# Fitting an antibody Fv to a carrier domain

This site poses a problem of mixed chemistry. Its helices expose methionine, phenylalanine and other nonpolar side chains right beside serines and charged residues, so a binder has to cover a greasy surface while providing partners for the polar groups it takes out of water. The target is a carrier domain-containing protein from Drancourtella sp. An12, and the sequence may represent just one domain of it.

Target sequence: MVFMTVQEAKEDIIQSIIKITETEAEVTENTEVVHGLGLASMEVFMLLGELEDIYGIDLSPKMVEHVKTVGELCNIIIDRLRG

Starting Fv: VH: QVQLQESGPGLVAPSQSLSITCTVSGFSLTNYIVNWVRQPPGKGLEWLGMIITEEETRYNSALKSRLSISKDNSKSQVFLKMNSLHTDDTARYYCARQDTYIMDYWGQGTTVTVSS VL: DIVLTQSPASLSASVGETVTITCRASGNLEENLAWYQQKQGKSPQLLVYYADSLADGVPSRFSGSGSGTQYSLKINSLQPDDFGSYYCQHHDGWATFGGGTKLEIK

Folding the sequences together gives this model.
């Protein structure tokens, strides 16, 4: 998967999160993943797995352990895409 | 308040099928993954599989051909079925709740003996 | 599939001693490893996750460490209640267990 800019990648990831979670909430980089999206434990597990599939990356549990916001999750995904 | 309770047949003959029910309370099966783990007498823990959604399961590859895991969210029950039993399937069978990736609450387990 | 090999398979130690048990993986776990304690006749209980994070209520004399393919659980100042079996587990969305280490009183 190839993006022209970091901002293009963030926008794509945010749209993927909206599609996966089917949230009606506004989603920005500052949105909290669990509370802002209203996710139960199983839904977090599924979201991370689906993001791995979409972007062709590994999102290990340890890697996302301290992620609180959508922006932080985007940064991790982008780092894995470049690495 | 979170509890899991396994209920199984106790004694089963070889070549028959095993059915165990895990009844949960204190949480919803729509919010948490449930795993099945077994332990033969005097031996270690063996992961059998998990149920994520009513349509999505994962199984231990060595046992996949004989396992079926299902659930009824409205009854708060998870079901394990294992076909073509042999004496090596004698074990204590546990269900365990998964919080994202870790098994945080376990049932007490139920012993199943496979014997003629 | 990842294979987890625990060593030693069994260990005898006295109250007050410090012990270390290990879990070796056939591939990189990226620190996605949990440790469970099982006391005689009881269900397993989570001790450690993410290689080094203690579960709630676990005494600080337990510690986990490691990276890549090599992980350890250290128990300082063994108490009578610590004797039992210990299992490592890869927690990556599949749930492979190691073979276990039995910790017995000397």
């Amino acid at each position: 998967m190839v993006f022209m800019t970091v901002q293009e990648a963030k926008e794509d990831i945010i749209q993927s999160i909206i599609k996966i979670t089917e949230t009606e909430a506004e989603v920005t980089e500052n949105t909290e993943v669990v509370h802002g999206l209203g996710l139960a434990s199983m839904e977090v597990f599924m979201l991370l797995g689906e993001l791995e599939d979409i972007y062709g990356i590994d999102l290990s549990p340890k890697m996302v352990e301290h992620v609180k916001t959508v922006g932080e999750l985007c940064n991790i995904i982008i780092d894995r895409l470049r690495g | 308040q979170v509890q899991l309770q396994e209920s199984g047949p106790g004694l089963v003959a070889p070549s028959q099928s095993l059915s165990i029910t895990c009844t949960v309370s204190g949480f919803s099966l729509t919010n948490y993954i449930v795993n099945w783990v077994r332990q033969p007498p005097g031996k270690g823990l063996e992961w059998l599989g998990m149920i994520i959604t009513e349509e999505e399961t994962r199984y231990n590859s060595a046992l996949k051909s004989r396992l079926s895991i299902s659930k009824d969210n409205s009854k708060s029950q998870v079901f394990l079925k294992m076909n073509s039993l042999h004496t090596d399937d004698t074990a204590r069978y546990y269900c365990a709740r998964q919080d994202t990736y870790i098994m945080d609450y376990w049932g007490q387990g139920t012993t199943v003996t496979v014997s003629s | 599939d990842i294979v987890l090999t625990q060593s030693p398979a069994s260990l005898s130690a006295s109250v007050g001693e410090t012990v270390t048990i290990t879990c070796r993986a056939s591939g990189n776990l990226e620190e996605n490893l949990a440790w469970y304690q099982q006391k005689q006749g009881k269900s397993p209980q989570l001790l450690v996750y993410y290689a080094d994070s203690l579960a709630d209520g676990v005494p600080s004399r337990f510690s986990g460490s490691g990276s890549g393919t090599q992980y350890s659980l250290k128990i300082n100042s063994l108490q009578p209640d610590d004797f039992g079996s210990y299992y490592c587990q890869h927690h990556d969305g599949w749930a492979t267990f190691g073979g276990g280490t039995k910790l017995e009183i000397k």

All structures and binding outcomes here are computed, not measured. Numbering runs sequentially along each chain, without an antibody numbering scheme. Binder residues are marked VH or VL, and unmarked residues belong to the target.

In the starting model, VH I33, VH I52 and VH Y101 between them cover M42, F45, M46 and L48, while VH D99 hydrogen-bonds to S41. VL takes the stretch from S60 to E65, where VL Y50 lies against P61, K62 and E65, and VL D52 forms a salt bridge with K62. Each variant is built on the best design so far, the current lead.

## Variant 1: VH N31T and VL E30T

Consider VH N31T together with VL E30T. Relative to the starting design, predicted affinity is raised, and both mutations are carried forward.

In CDR-H1, threonine keeps the asparagine's contact with A40 and its main-chain hydrogen bond to M42. In CDR-L1, the glutamate's hydrogen bond to S60 gives way to one involving backbone, and VL T30 touches D58 as well as S60. Removing a carboxylate near D58 may help, though this pair alone cannot assign credit.

Elsewhere, VH M50 and VL H91 replace VH R58 against F45, and VL S53 gains a hydrogen bond to K62. VH T53 loses touch with M46, as does VL E31 with K62.

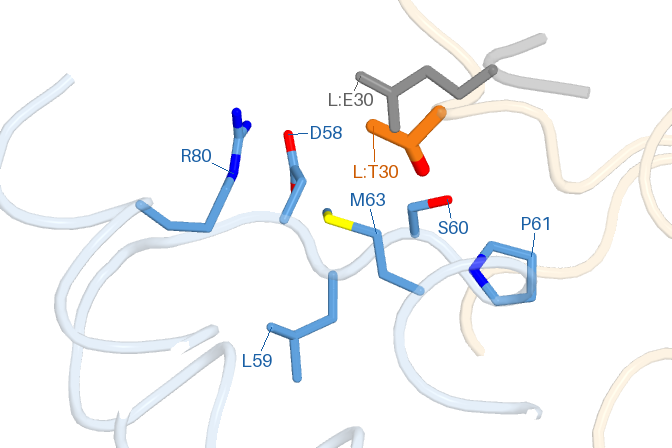
VL E30T beside target D58, S60 and P61, with the old side chain gray, the new one orange and target residues blue. Each close-up shows one of several predicted models, with close polar atoms joined by dashes; only those that persist from model to model count as bonds in the text.

## Variant 2: VH T30G and VH Y101L

VH T30G and VH Y101L, when placed in the current lead, shift predicted binding very unfavorably, and neither is kept.

The variant cannot be positioned reliably, so only the old contacts offer clues. VH T30 in CDR-H1 just grazes M42, whereas VH Y101 in CDR-H3 spans F45 and P61. Leucine may lack the reach and flat face to bridge those rings, although glycine could also loosen CDR-H1.

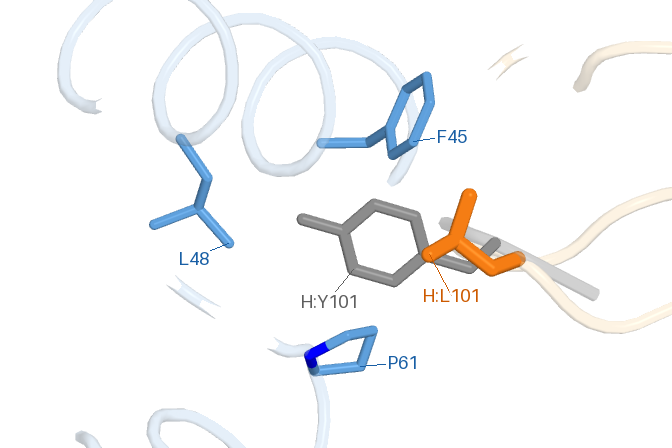
VH Y101L with target F45, L48 and P61.

## Variant 3: VH Y32I and VH Y101L

VH Y32I with VH Y101L leaves the Fv a far weaker binder by prediction, so the current lead stands.

Again the modelled placement is uncertain. In the current lead, VH Y32 of CDR-H1 rests against S41, and VH Y101 against F45 and P61. Suspicion falls on the leucine shared with variant 2, but neither variant tests it alone.

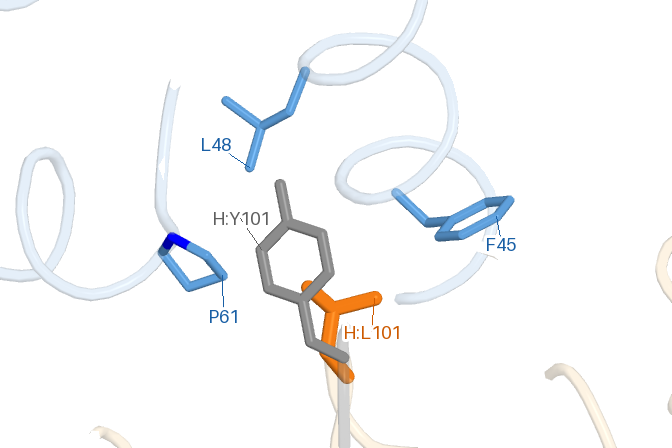
VH Y101L near target F45, L48 and P61.

## Variant 4: VH D99G

The Fv bearing VH D99G is predicted to underperform the current lead by a wide margin and is set aside.

This CDR-H3 aspartate hydrogen-bonds to S41, which glycine scarcely reaches. The backbone hydrogen bond between VH T100 and S41 also goes, as does the bond from VL S53 to K62, while VH I52 gains contact with F45. The aspartate probably both satisfies the serine and holds the neighboring loop in register.

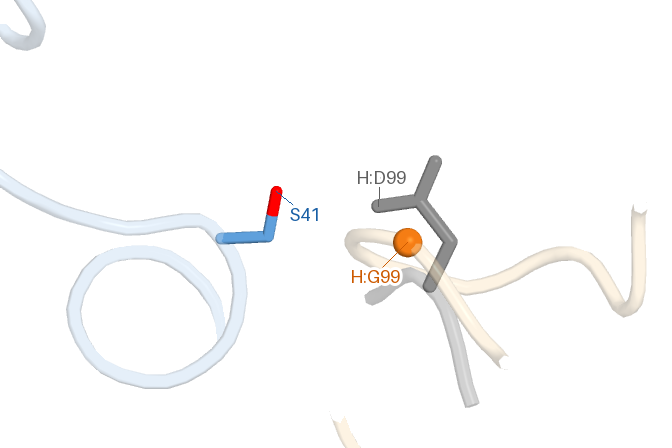
VH D99G beside target S41.

## Variant 5: VL N32D

Consider VL N32D. Computed affinity falls sharply relative to the current lead, so the asparagine stays.

Both side chains sit against P61 from CDR-L1. VL E31 regains contact with K62, and VL S53 loses its hydrogen bond there, but such modest changes hardly explain the drop. One possibility is the cost of partly burying a charge against proline, which offers it no hydrogen-bond donor.

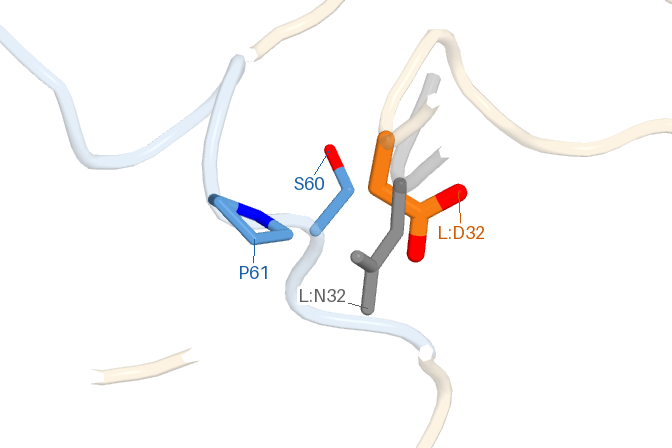
VL N32D with target S60 and P61.

## Variant 6: VH T31V and VL Y50W

Placing VH T31V and VL Y50W in the current lead shifts modelled binding much for the worse, and both are dropped.

No dependable structure emerges. VH T31 touches A40 and bonds to M42 through its main chain, which valine could in principle also do. VL Y50 in CDR-L2 fits along P61, K62 and E65, where a bulkier indole might be crowded. The mutations' effects cannot be separated here.

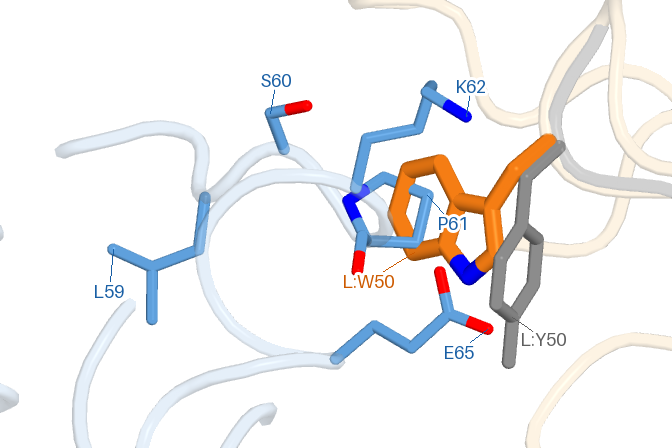
VL Y50W, laid onto the earlier design's pose, with target P61, K62 and E65.

## Variant 7: VH D99H

VH D99H leaves the Fv a much weaker predicted binder, and the aspartate is retained.

The model is too uncertain to say what becomes of the hydrogen bond to S41. Since both tiny glycine and bulky, polar histidine fare badly, the position seems to need a compact acceptor, and perhaps the negative charge itself.

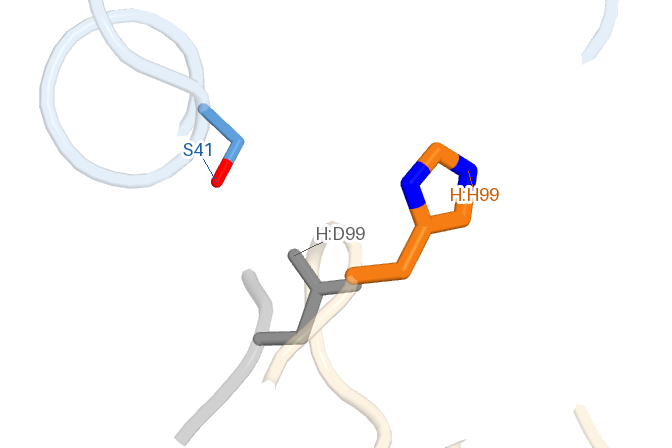
VH D99H beside target S41.

## Variant 8: VH I52M and VH Y101W

With VH I52M and VH Y101W, the Fv falls far short of the current lead in predicted binding. Neither mutation goes forward.

Beforehand, VH I52 in CDR-H2 contacts M46, and VH Y101 contacts F45 and P61. Afterward there is no trustworthy arrangement to inspect. Both replacements are hydrophobic, which suggests that shape matters beyond greasiness at one or both positions.

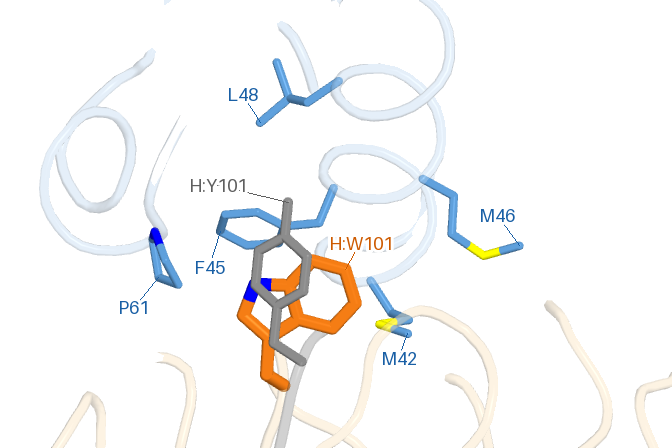
VH Y101W among target M42, F45, M46, L48 and P61.

## Variant 9: VH L29P

Consider VH L29P. Predicted affinity is raised, and this variant becomes the current lead.

Leucine and proline alike only brush M42, so direct contacts do not explain the gain. Proline restricts the backbone and may steady CDR-H1 in a conformation suited to binding.

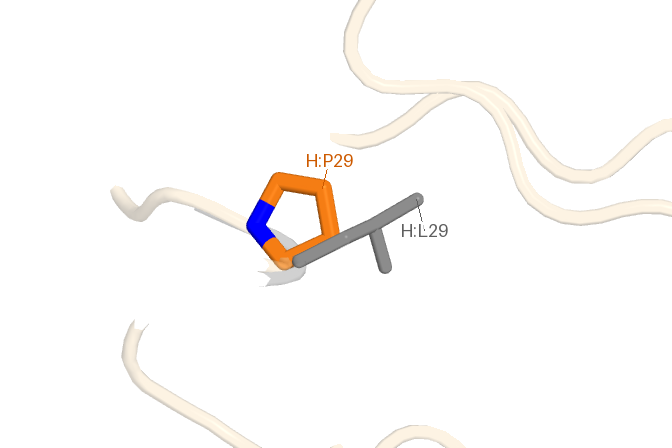
VH L29P, with no target residue close enough to be drawn.

## Variant 10: VH T31S and VH I52V

VH T31S and VH I52V, introduced into the current lead, leave predicted binding about where it was and are not adopted.

Serine gives up threonine's contact with A40 but keeps the main-chain hydrogen bonds that the current lead makes to S41 and M42. Valine still reaches M46, as isoleucine does. Each side chain loses a carbon, apparently without disturbing the interactions that matter most.

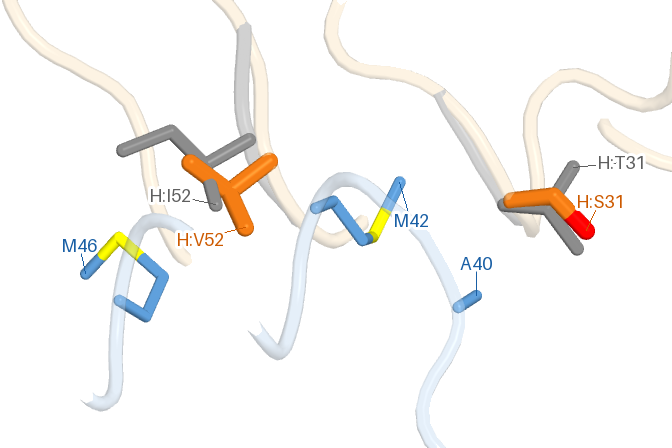
VH T31S and VH I52V with target A40, M42 and M46.

## Variant 11: VL T30E

The reversion VL T30E leaves the Fv a weaker binder in the calculation, so threonine stays.

Glutamate still touches S60 but loses the backbone hydrogen bond. VH M50 and VL H91 leave F45, while VH I52 and VH R58 return to it and VH T53 returns to M46. This largely undoes the rearrangement in variant 1, suggesting that VL T30 contributes to that gain by influencing how the whole Fv sits.

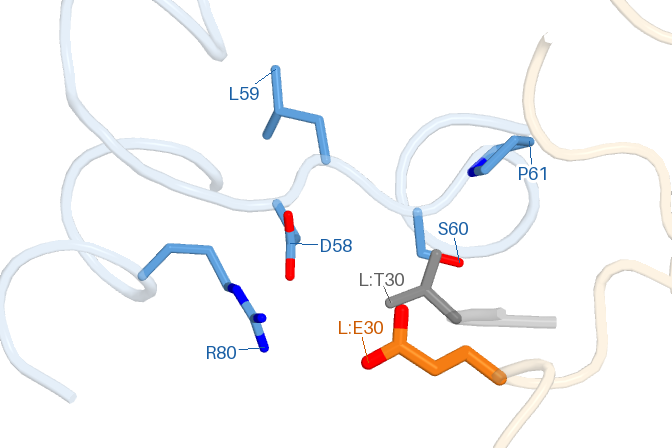
VL T30E near target D58, S60 and P61.

## Variant 12: VL N32L and VL Y50L

The Fv bearing VL N32L and VL Y50L is expected to bind far less well than the current lead, which remains unchanged.

Both original residues meet P61, and the tyrosine extends along K62 and E65. The new contacts cannot be modelled with confidence. Branched, purely nonpolar side chains may suit this partly charged surface poorly, though either mutation could be responsible.

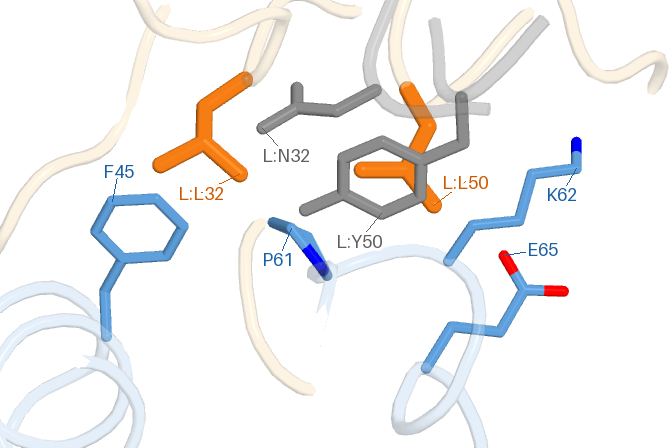
VL Y50L and VL N32L with target F45, P61, K62 and E65.

## Variant 13: VH T100I

Consider VH T100I. Computed affinity rises relative to the current lead, and the mutation is carried forward.

The backbone hydrogen bond to S41 survives, and the CDR-H3 isoleucine now nestles against V44 and F45. Isoleucine keeps threonine's β-branching while exchanging its hydroxyl for an ethyl group, so the likely benefit is extra nonpolar burial with little disturbance to the loop.

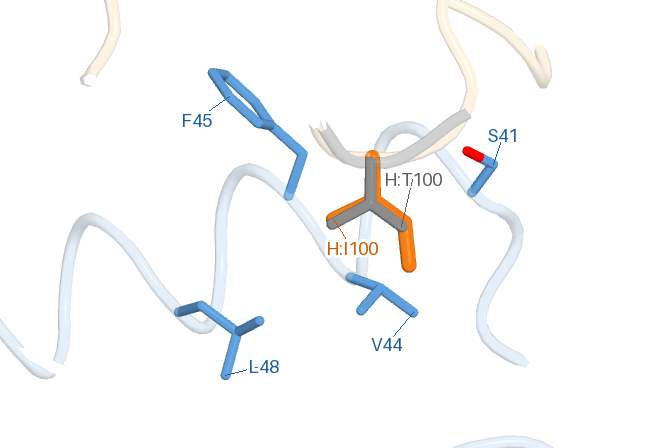
VH T100I with target S41, V44, F45 and L48.

## Variant 14: VH T31N

VH T31N, placed in the current lead, leaves modelled binding essentially unchanged, and threonine is kept.

The restored asparagine makes the same contact with A40 and the same main-chain hydrogen bonds to S41 and M42. Together with variant 11, this points to VL E30T as the useful mutation in variant 1.

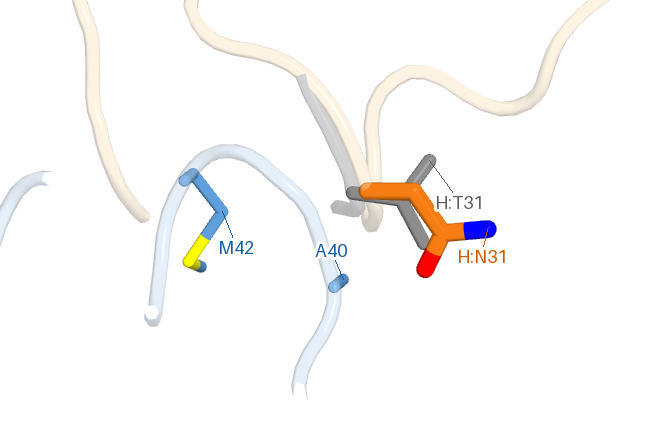
VH T31N beside target A40 and M42.

## Variant 15: VH E56D and VL Y50D

VH E56D with VL Y50D leaves the Fv a weaker predicted binder, and neither is retained.

Either acid at VH position 56, in CDR-H2, only skims M46. VL D50 still meets P61 but loses the tyrosine's packing against K62 and E65, and brings a negative charge close to E65. Hydrogen bonds from VH T31 to S41, VL T30 to S60 and VL S53 to K62 disappear, while VL E31 gains contact with K62. Repulsion and lost packing at VL position 50 are plausible causes, though that mutation is not tested alone.

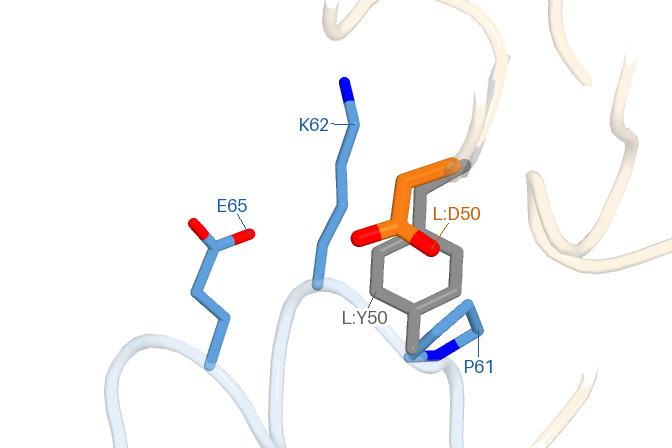
VL Y50D with target P61, K62 and E65.

## What this target wants from a binder

The best design is variant 13, which carries VH L29P, VH N31T, VH T100I and VL E30T. Its predicted binding is far better than that of the starting Fv, and its interface is modelled with confidence.

Final Fv: VH: QVQLQESGPGLVAPSQSLSITCTVSGFSPTTYIVNWVRQPPGKGLEWLGMIITEEETRYNSALKSRLSISKDNSKSQVFLKMNSLHTDDTARYYCARQDIYIMDYWGQGTTVTVSS VL: DIVLTQSPASLSASVGETVTITCRASGNLTENLAWYQQKQGKSPQLLVYYADSLADGVPSRFSGSGSGTQYSLKINSLQPDDFGSYYCQHHDGWATFGGGTKLEIK

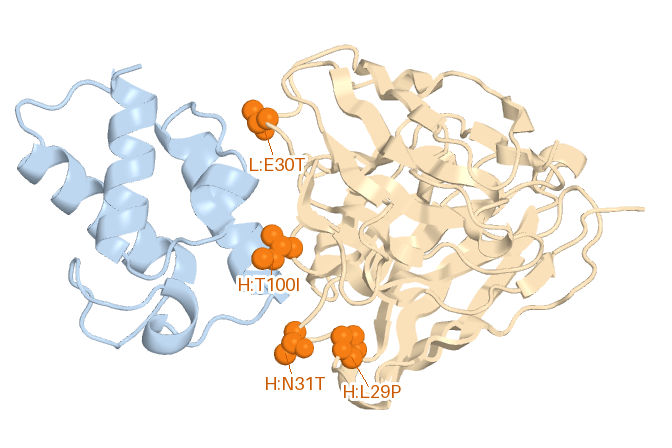
The whole final complex, with the target pale blue, the binder pale orange and side chains that differ from the start as orange spheres.

Around S41 and M42, the predictions favor precise hydrogen bonding, through the VH D99 side chain and the backbone at VH positions 31 and 100. Threonine, asparagine and apparently serine all serve at VH position 31, and proline is preferred to leucine at nearby VH position 29.

Over the nonpolar patch, they favor a fitted hydrophobic cover. VH I100 reaches V44 and F45, VH Y101 bridges F45 and P61, and VH I33, VH M50 and VL H91 also border F45. A branched aliphatic residue at VH position 52 meets M46.

From D58 to E65, they favor the small, neutral VL T30 and VL N32 alongside VL Y50, with VL D52 and VL S53 supplying partners for K62.

The predictions argue against replacing VH D99 and against acids at VL positions 30 and 32, and probably VL position 50. They also support keeping VH Y101 and VL Y50, since every variant that alters either scores lower, although always in company with a second mutation.